The target is a DUF4176 domain-containing protein from an unclassified Sarcina; the sequence used here may be a single domain of it. Its binding site is a group of strands, bordered by loops and helices, that offers both backbone hydrogen bonds and nonpolar surface.

Target sequence: MKYDRLLPIGSVIRIRGGKDLLMIMGCNQVNLQTRQLFDYSGVLYPTGYTDDHHVYIFDHDDIEAVYAVGYLDEESRAFQQEAVMENKKLRTGAMTVDELLGTGRSFDR

Starting minibinder, 68 residues: VRPLLPEDEDAVAFVMRNPAGVHALNGRRDARGRAVLEMVRLRSREQLRAFVAAADAGDPSAFFRSLQ

Predicted complex (target, then binder):
Amino acid sequence: MKYDRLLPIGSVIRIRGGKDLLMIMGCNQVNLQTRQLFDYSGVLYPTGYTDDHHVYIFDHDDIEAVYAVGYLDEESRAFQQEAVMENKKLRTGAMTVDELLGTGRSFDR
Amino acid sequence: VRPLLPEDEDAVAFVMRNPAGVHALNGRRDARGRAVLEMVRLRSREQLRAFVAAADAGDPSAFFRSLQ
Repeated sequence: MKYDRLLPIGSVIRIRGGKDLLMIMGCNQVNLQTRQLFDYSGVLYPTGYTDDHHVYIFDHDDIEAVYAVGYLDEESRAFQQEAVMENKKLRTGAMTVDELLGTGRSFDR
Repeated sequence: VRPLLPEDEDAVAFVMRNPAGVHALNGRRDARGRAVLEMVRLRSREQLRAFVAAADAGDPSAFFRSLQ
């Protein structure tokens, strides 16, 4: 699957105007002060998370180039499908950020 | 594109999704001004609500302190 909406966790990308590569580590990021939704969080490729705390927040439209698409096994494919659906709902207004914060799907146990 | 904790901010709180679940993220600065990230996987709806409430009260680190 290409990068139509959300790239999988582990994808390696370059943002507009940047020379460094990022590894995607999370998606559907919500800033709790502004309630603003961002598509991704990422860390520097190939270093990853370090003491320097270079974690970056960005949207799909900020991506200029894709160098690798993250590996999807059975479990991560299910997550990816759900994440794409949630992102679409949030972006079209079918779901609000406050509703997302209240759903707690990973808490069903 | 922006860093999780921009240079002109002292703290920021996020909720993030990945295959492991839902995570609380808090970027803050230590006594020397260096960026520090606190991160934990949220284990319950109550924990999520507590983190959101702490962030709304202006002290998301209080949530992390309560876990100790």

At the start, the binder's first strand pairs with the target backbone at C27, V30 and L32, and its N-terminal loop does so at V55 and I57. Its first helix rests against target L32, L101 and F107. All structures and binding outcomes here are computational predictions, and none comes from an assay.

## Round 1: V1I+L37K

With V1I+L37K, computed binding goes down sharply. Binder V1 originally nestles among target I15, Y56, F58 and D62, while L37, in the third strand, lies against target Y49. The variant cannot be placed reliably. Isoleucine may crowd the first site, or lysine may suit the second poorly. The starting design is retained.

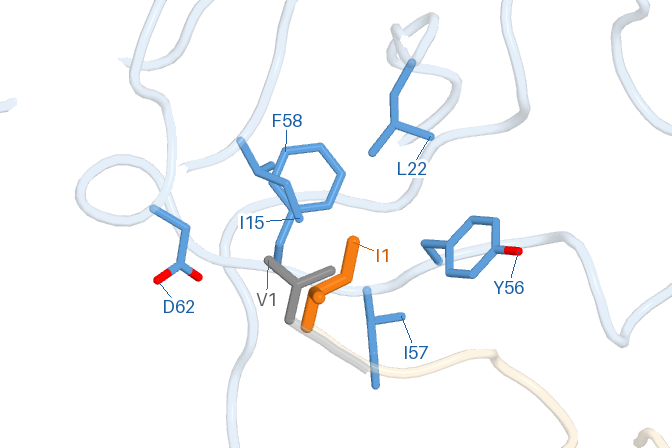
V1I beside target I15, Y56, F58 and D62, with the old side chain in gray, the new one in orange and target residues in blue. Dashes in these pictures mark polar contacts in a single prediction; the text follows the consensus of the predictions, so the two can differ.

## Round 2: F14R

F14R is predicted to impair binding severely and is discarded. In the binder's first strand, F14 contacts target Q29, V30, N31, F38 and I57. Arginine yields no dependable bound structure, probably because a flexible, charged side chain substitutes poorly for a ring on this partly hydrophobic patch.

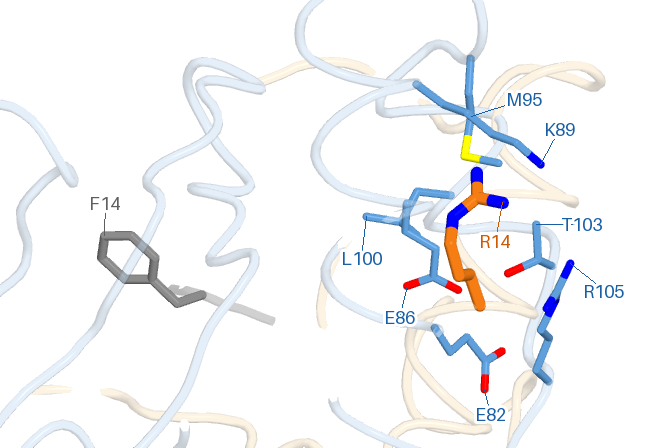
F14R, with the variant overlaid on the earlier pose and target E82, E86, L100 and R105 among the residues drawn.

## Round 3: R43Y

The modelled interface deteriorates greatly with R43Y. Binder R43 sits in a loop and only grazes target F107, yet the variant has no trustworthy placement. So light a contact does not explain the loss, and arginine stays.

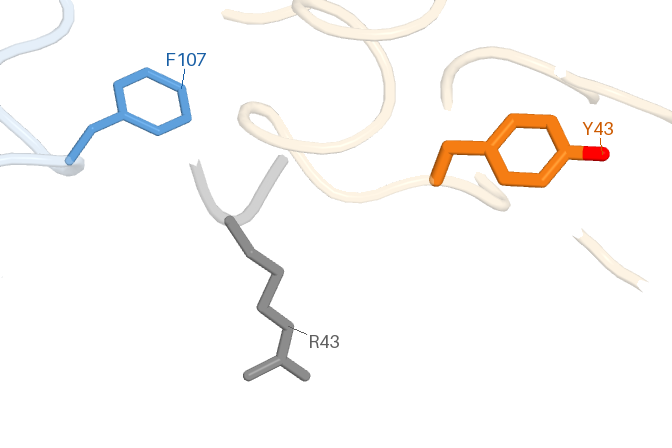
R43Y and target F107, with the variant overlaid on the earlier pose.

## Round 4: R17Y+N18T

R17Y+N18T is predicted to improve binding and becomes the best design so far. First-strand R17 makes a backbone hydrogen bond to target C27 and contacts F79 and L100; tyrosine lies against target S106 instead. Loop residue 18 brushes target F79 before and after. Elsewhere, binder A35 and L37 gain contact with target D52, while M16 and L37 lose some earlier packing. Neither replacement can be credited alone.

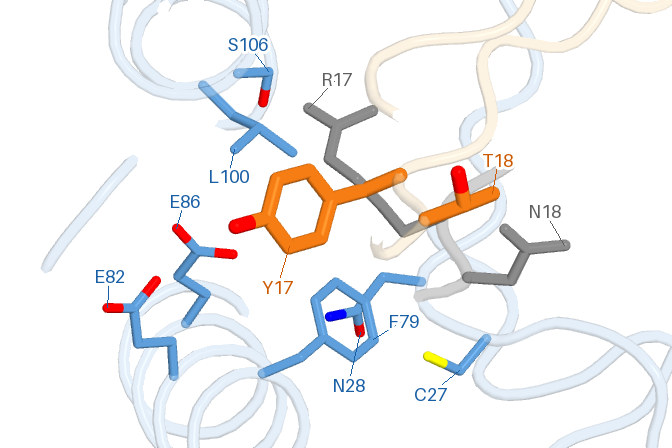
R17Y+N18T with target C27, F79, L100 and S106.

## Round 5: Y17R+R45P

Computed binding goes down with Y17R+R45P, so neither is kept. The restored arginine regains the backbone bond to target C27 and forms salt bridges with E82 and E86. In the binder's first helix, however, R45 loses its contact with target F107 on becoming proline. That loss, or proline's backbone constraint, may outweigh the new charge pairs.

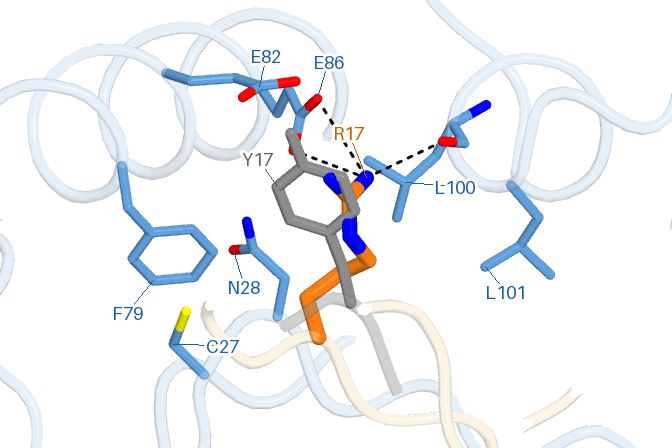
Y17R with target C27, F79, E82 and E86.

## Round 6: A11F+Y17F+L42H+L48H

Under A11F+Y17F+L42H+L48H, the modelled interface deteriorates severely, and the set is dropped. Beforehand, the backbone of loop residue A11 bonds to target Q33, and Y17 touches target S106. Loop residue L42 and helical L48 cover target F107, with L48 also reaching L101. No reliable complex emerges afterwards. Polar histidines on this hydrophobic surface are a plausible cause, though the other replacements may contribute.

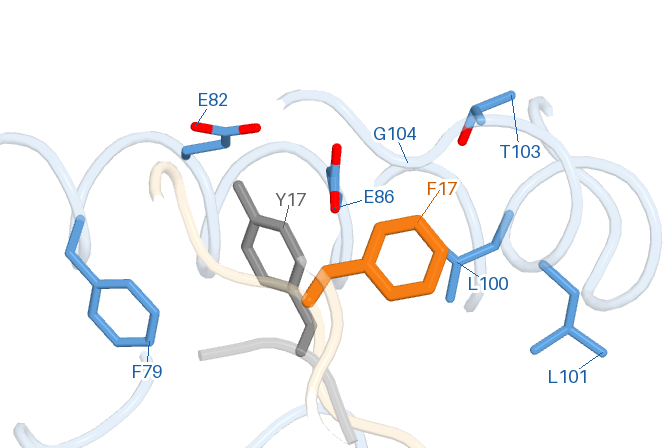
Y17F with target F79, E82, E86 and L100.

## Round 7: P6R

With P6R, computed binding goes up, and the replacement is carried forward. Neither side chain at this loop position holds a lasting contact with the target. Elsewhere, binder V1, R2 and M16 gain packing against target D62, F38 and M25, respectively, while some contacts with D52 disappear. The benefit seems indirect, perhaps because removing proline lets the loop settle differently.

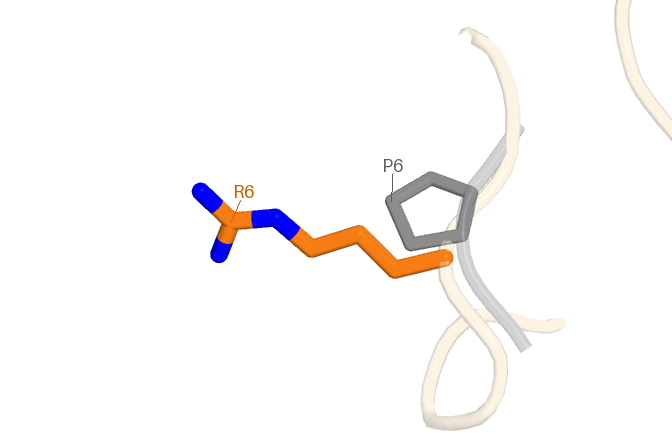
P6R, with no target residue near enough to be drawn.

## Round 8: V22P

V22P leaves computed binding essentially unchanged. Valine and proline at this second-strand position both lean on target F107, suggesting that either small nonpolar side chain serves. The best design so far keeps valine.

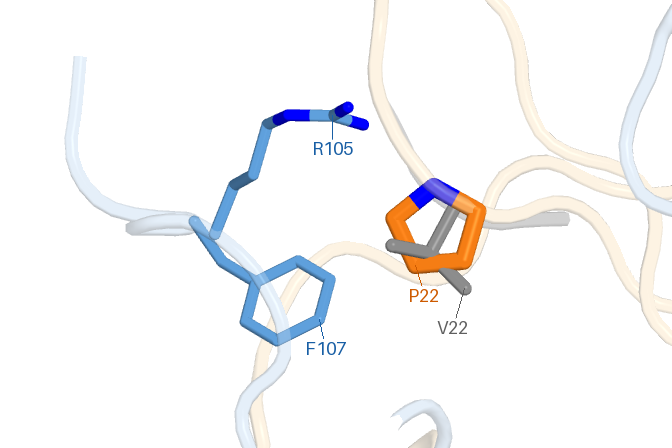
V22P with target R105 and F107.

## Round 9: F14V+L42F

F14V+L42F is predicted to impair binding and is set aside. Valine at binder position 14 merely skims target Q29, V30 and N31 and no longer reaches F38 or I57. Position 42 still contacts target F107. The missing ring at 14 is the likelier cause, in keeping with round 2, although the pair does not isolate it.

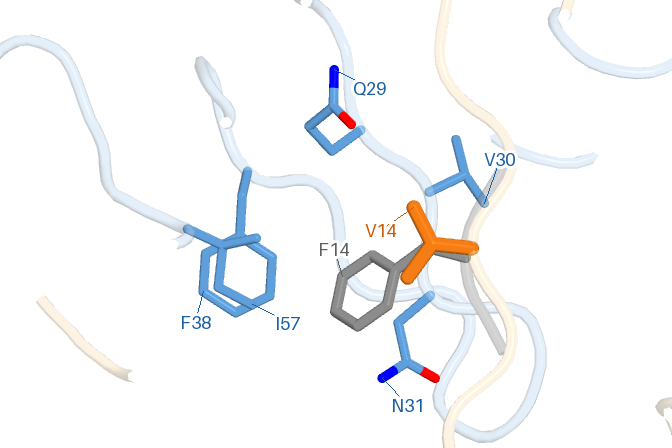
F14V with target Q29, V30, N31, F38 and I57.

## Round 10: A35P

Computed binding holds about level with A35P, which is not adopted here. This third-strand residue is peripheral: alanine brushes target H53, and proline brushes D52 and H53. There appears to be little interaction to gain or lose.

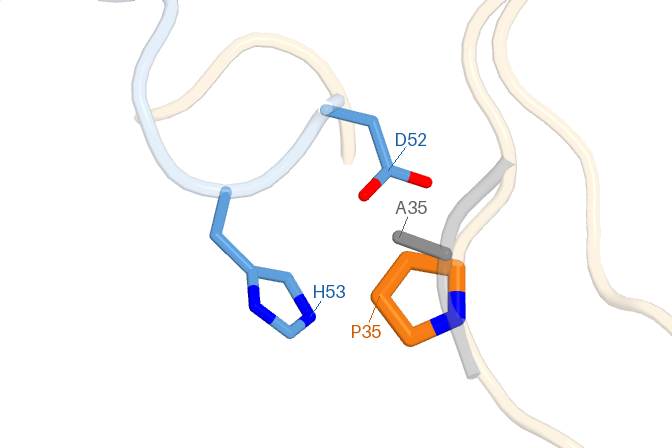
A35P with target D52 and H53.

## Round 11: R41K+V52L

The modelled interface deteriorates with R41K+V52L, and both are rejected. Third-strand position 41 stays in marginal contact with target R109, and helical position 52 stays against target L32. The contacts offer no explanation, though leucine's different shape might fit less well.

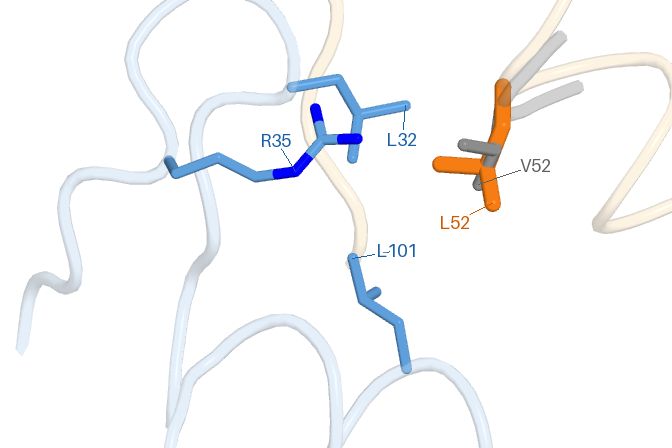
V52L with target L32, R35 and L101.

## Round 12: V12S+M16L

After V12S+M16L, computed binding goes down steeply, so the first strand stays as it was. Position 12 has only glancing contacts either way. Leucine at 16 keeps target G26 and Q29 but loses M25, while binder L4 and L37 lose packing on target I57 and V55. Unbranched methionine may fit better here, but round 4 tolerates losing the M25 contact, and serine could also weaken the strand.

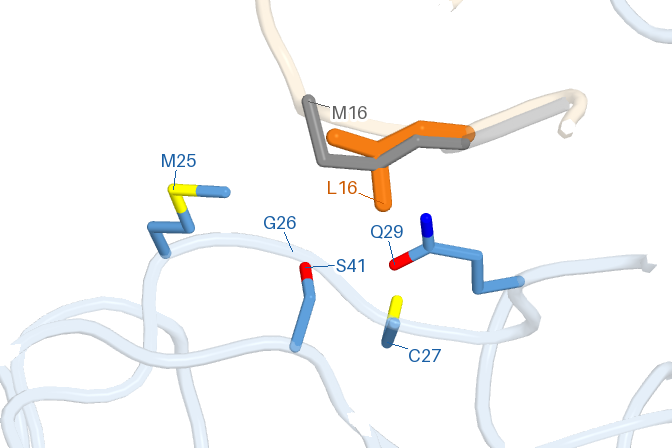
M16L with target M25, G26 and Q29.

## Round 13: R41E+A55W

R41E+A55W is predicted to impair binding greatly and is not kept. Helical A55 sits against target L32, and tryptophan extends to Q33 as well. Glutamate at 41 loses the faint contact with target R109. Binder R45 gains a salt bridge to target D108, while L37 leaves target V55. Tryptophan's bulk or the charge reversal may shift the binder, despite the added contacts.

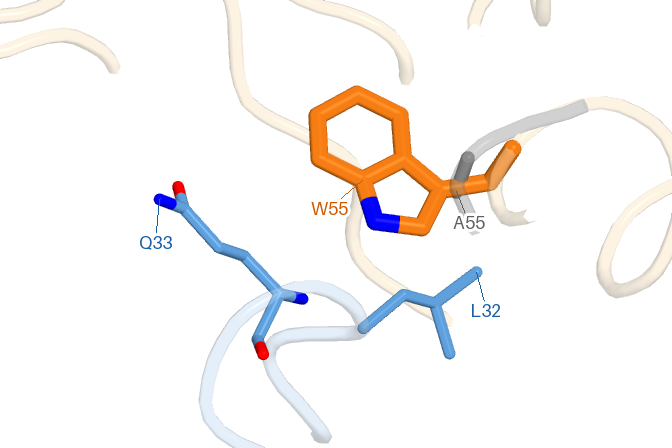
A55W with target L32 and Q33.

## Round 14: Y17I

With Y17I, the modelled interface deteriorates. In the best design so far, Y17 lies against target N28 and L100 and bonds to C27 through its backbone. Isoleucine keeps L100, but its backbone bonding moves to N28, and binder L37 loses target V55. The beta-branched side chain may disturb strand pairing, and tyrosine stays.

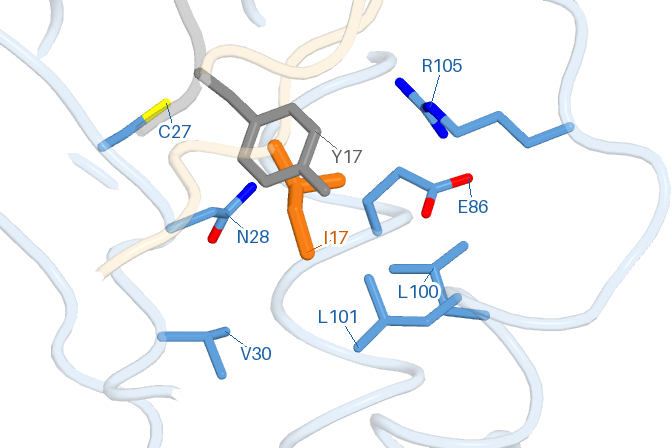
Y17I with target C27, N28 and L100.

## Round 15: R2Y+S44I

Computed binding goes down with R2Y+S44I, and both loop replacements are dropped. Tyrosine preserves the contact with target F38 and the backbone bond to I57, but not the packing against I57. Binder V1 also loses target Y56. Since position 44 only grazes target F107 either way, a loosened N-terminus seems the likelier explanation.

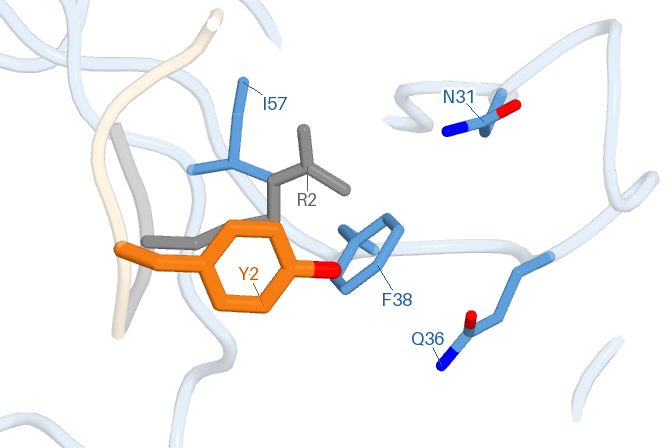
R2Y with target F38 and I57.

## Round 16: V12T+V22P+N26L+A35P

With V12T+V22P+N26L+A35P, the modelled interface improves, and all are carried forward. Binder P22 keeps target F107, T12 and P35 remain marginal, and second-strand position 26 has no persistent target contact before or after. Binder A11 gains a backbone bond to target Q33, while F14 and T18 lose packing on target Q29 and I9. Each proline alone makes little difference, so the gain may come from V12T, N26L or the combination, possibly through the binder's own fold.

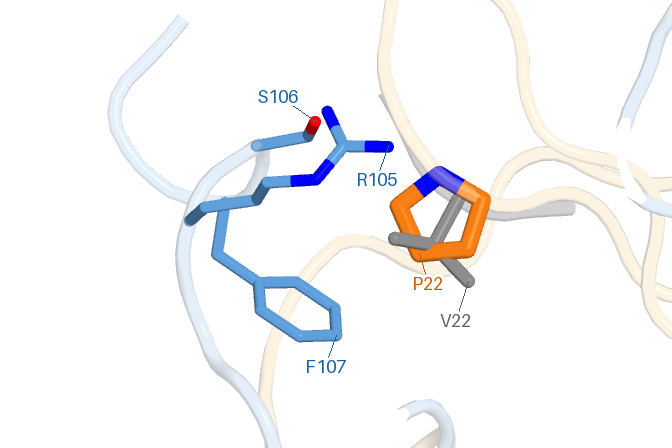
V22P with target R105, S106 and F107.

## Round 17: P3V+P19W+R41D+R45T

P3V+P19W+R41D+R45T is predicted to impair binding and is discarded. Valine in the N-terminal loop gains packing on target Y56. However, loop residue P19 contacts target I9 and F79 and makes a backbone bond to R109, whereas tryptophan retains only F79. Binder D41 loses touch with the target, and T45 scarcely reaches target F107. These losses plausibly outweigh the gain.

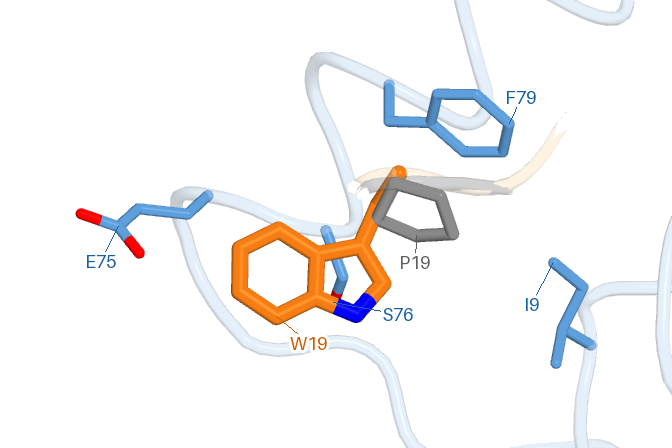
P19W with target I9, S76 and F79.

## The resulting design

The best design overall is that of round 16, carrying P6R+V12T+R17Y+N18T+V22P+N26L+A35P. Its predicted binding is far better than that of the start, and its interface is modelled with confidence.

Final sequence: VRPLLREDEDATAFVMYTPAGPHALLGRRDARGRPVLEMVRLRSREQLRAFVAAADAGDPSAFFRSLQ

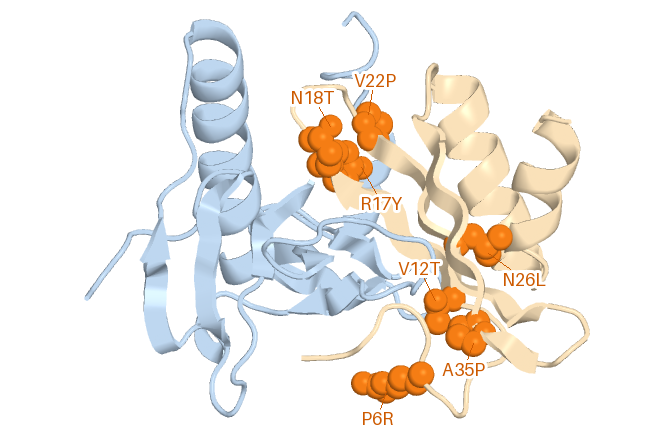
The final complex, with the target in pale blue, the binder in pale orange and side chains that differ from the start as orange spheres.

The predictions favor a binder that pairs with the target backbone in two places: binder residues 2 and 4 with target I57 and V55, and binder residues 13, 15 and 17 with target L32, V30 and C27. Along this framework they favor aromatic F14 and tyrosine over isoleucine at 17. With less certainty, because the evidence comes from combined replacements, they favor compact V1, long R2, flexible M16 and proline at 19.

Around this core, the preferred models keep nonpolar L37 against target Y49 and V55, and cover target F107 with P22, R45 and L48. They surround target L32 with F51, V52 and small A55, and pair D56 with target R35.

The predictions argue against charge at 14 and tyrosine at 43, and more tentatively against a small residue at 14, polar residues at 37, 42 and 48, and added bulk at 19, 52 and 55. They favor preserving the core while varying positions with little direct contact, such as 6, 12 and 26, although position 43 shows that a peripheral residue is not always free to change.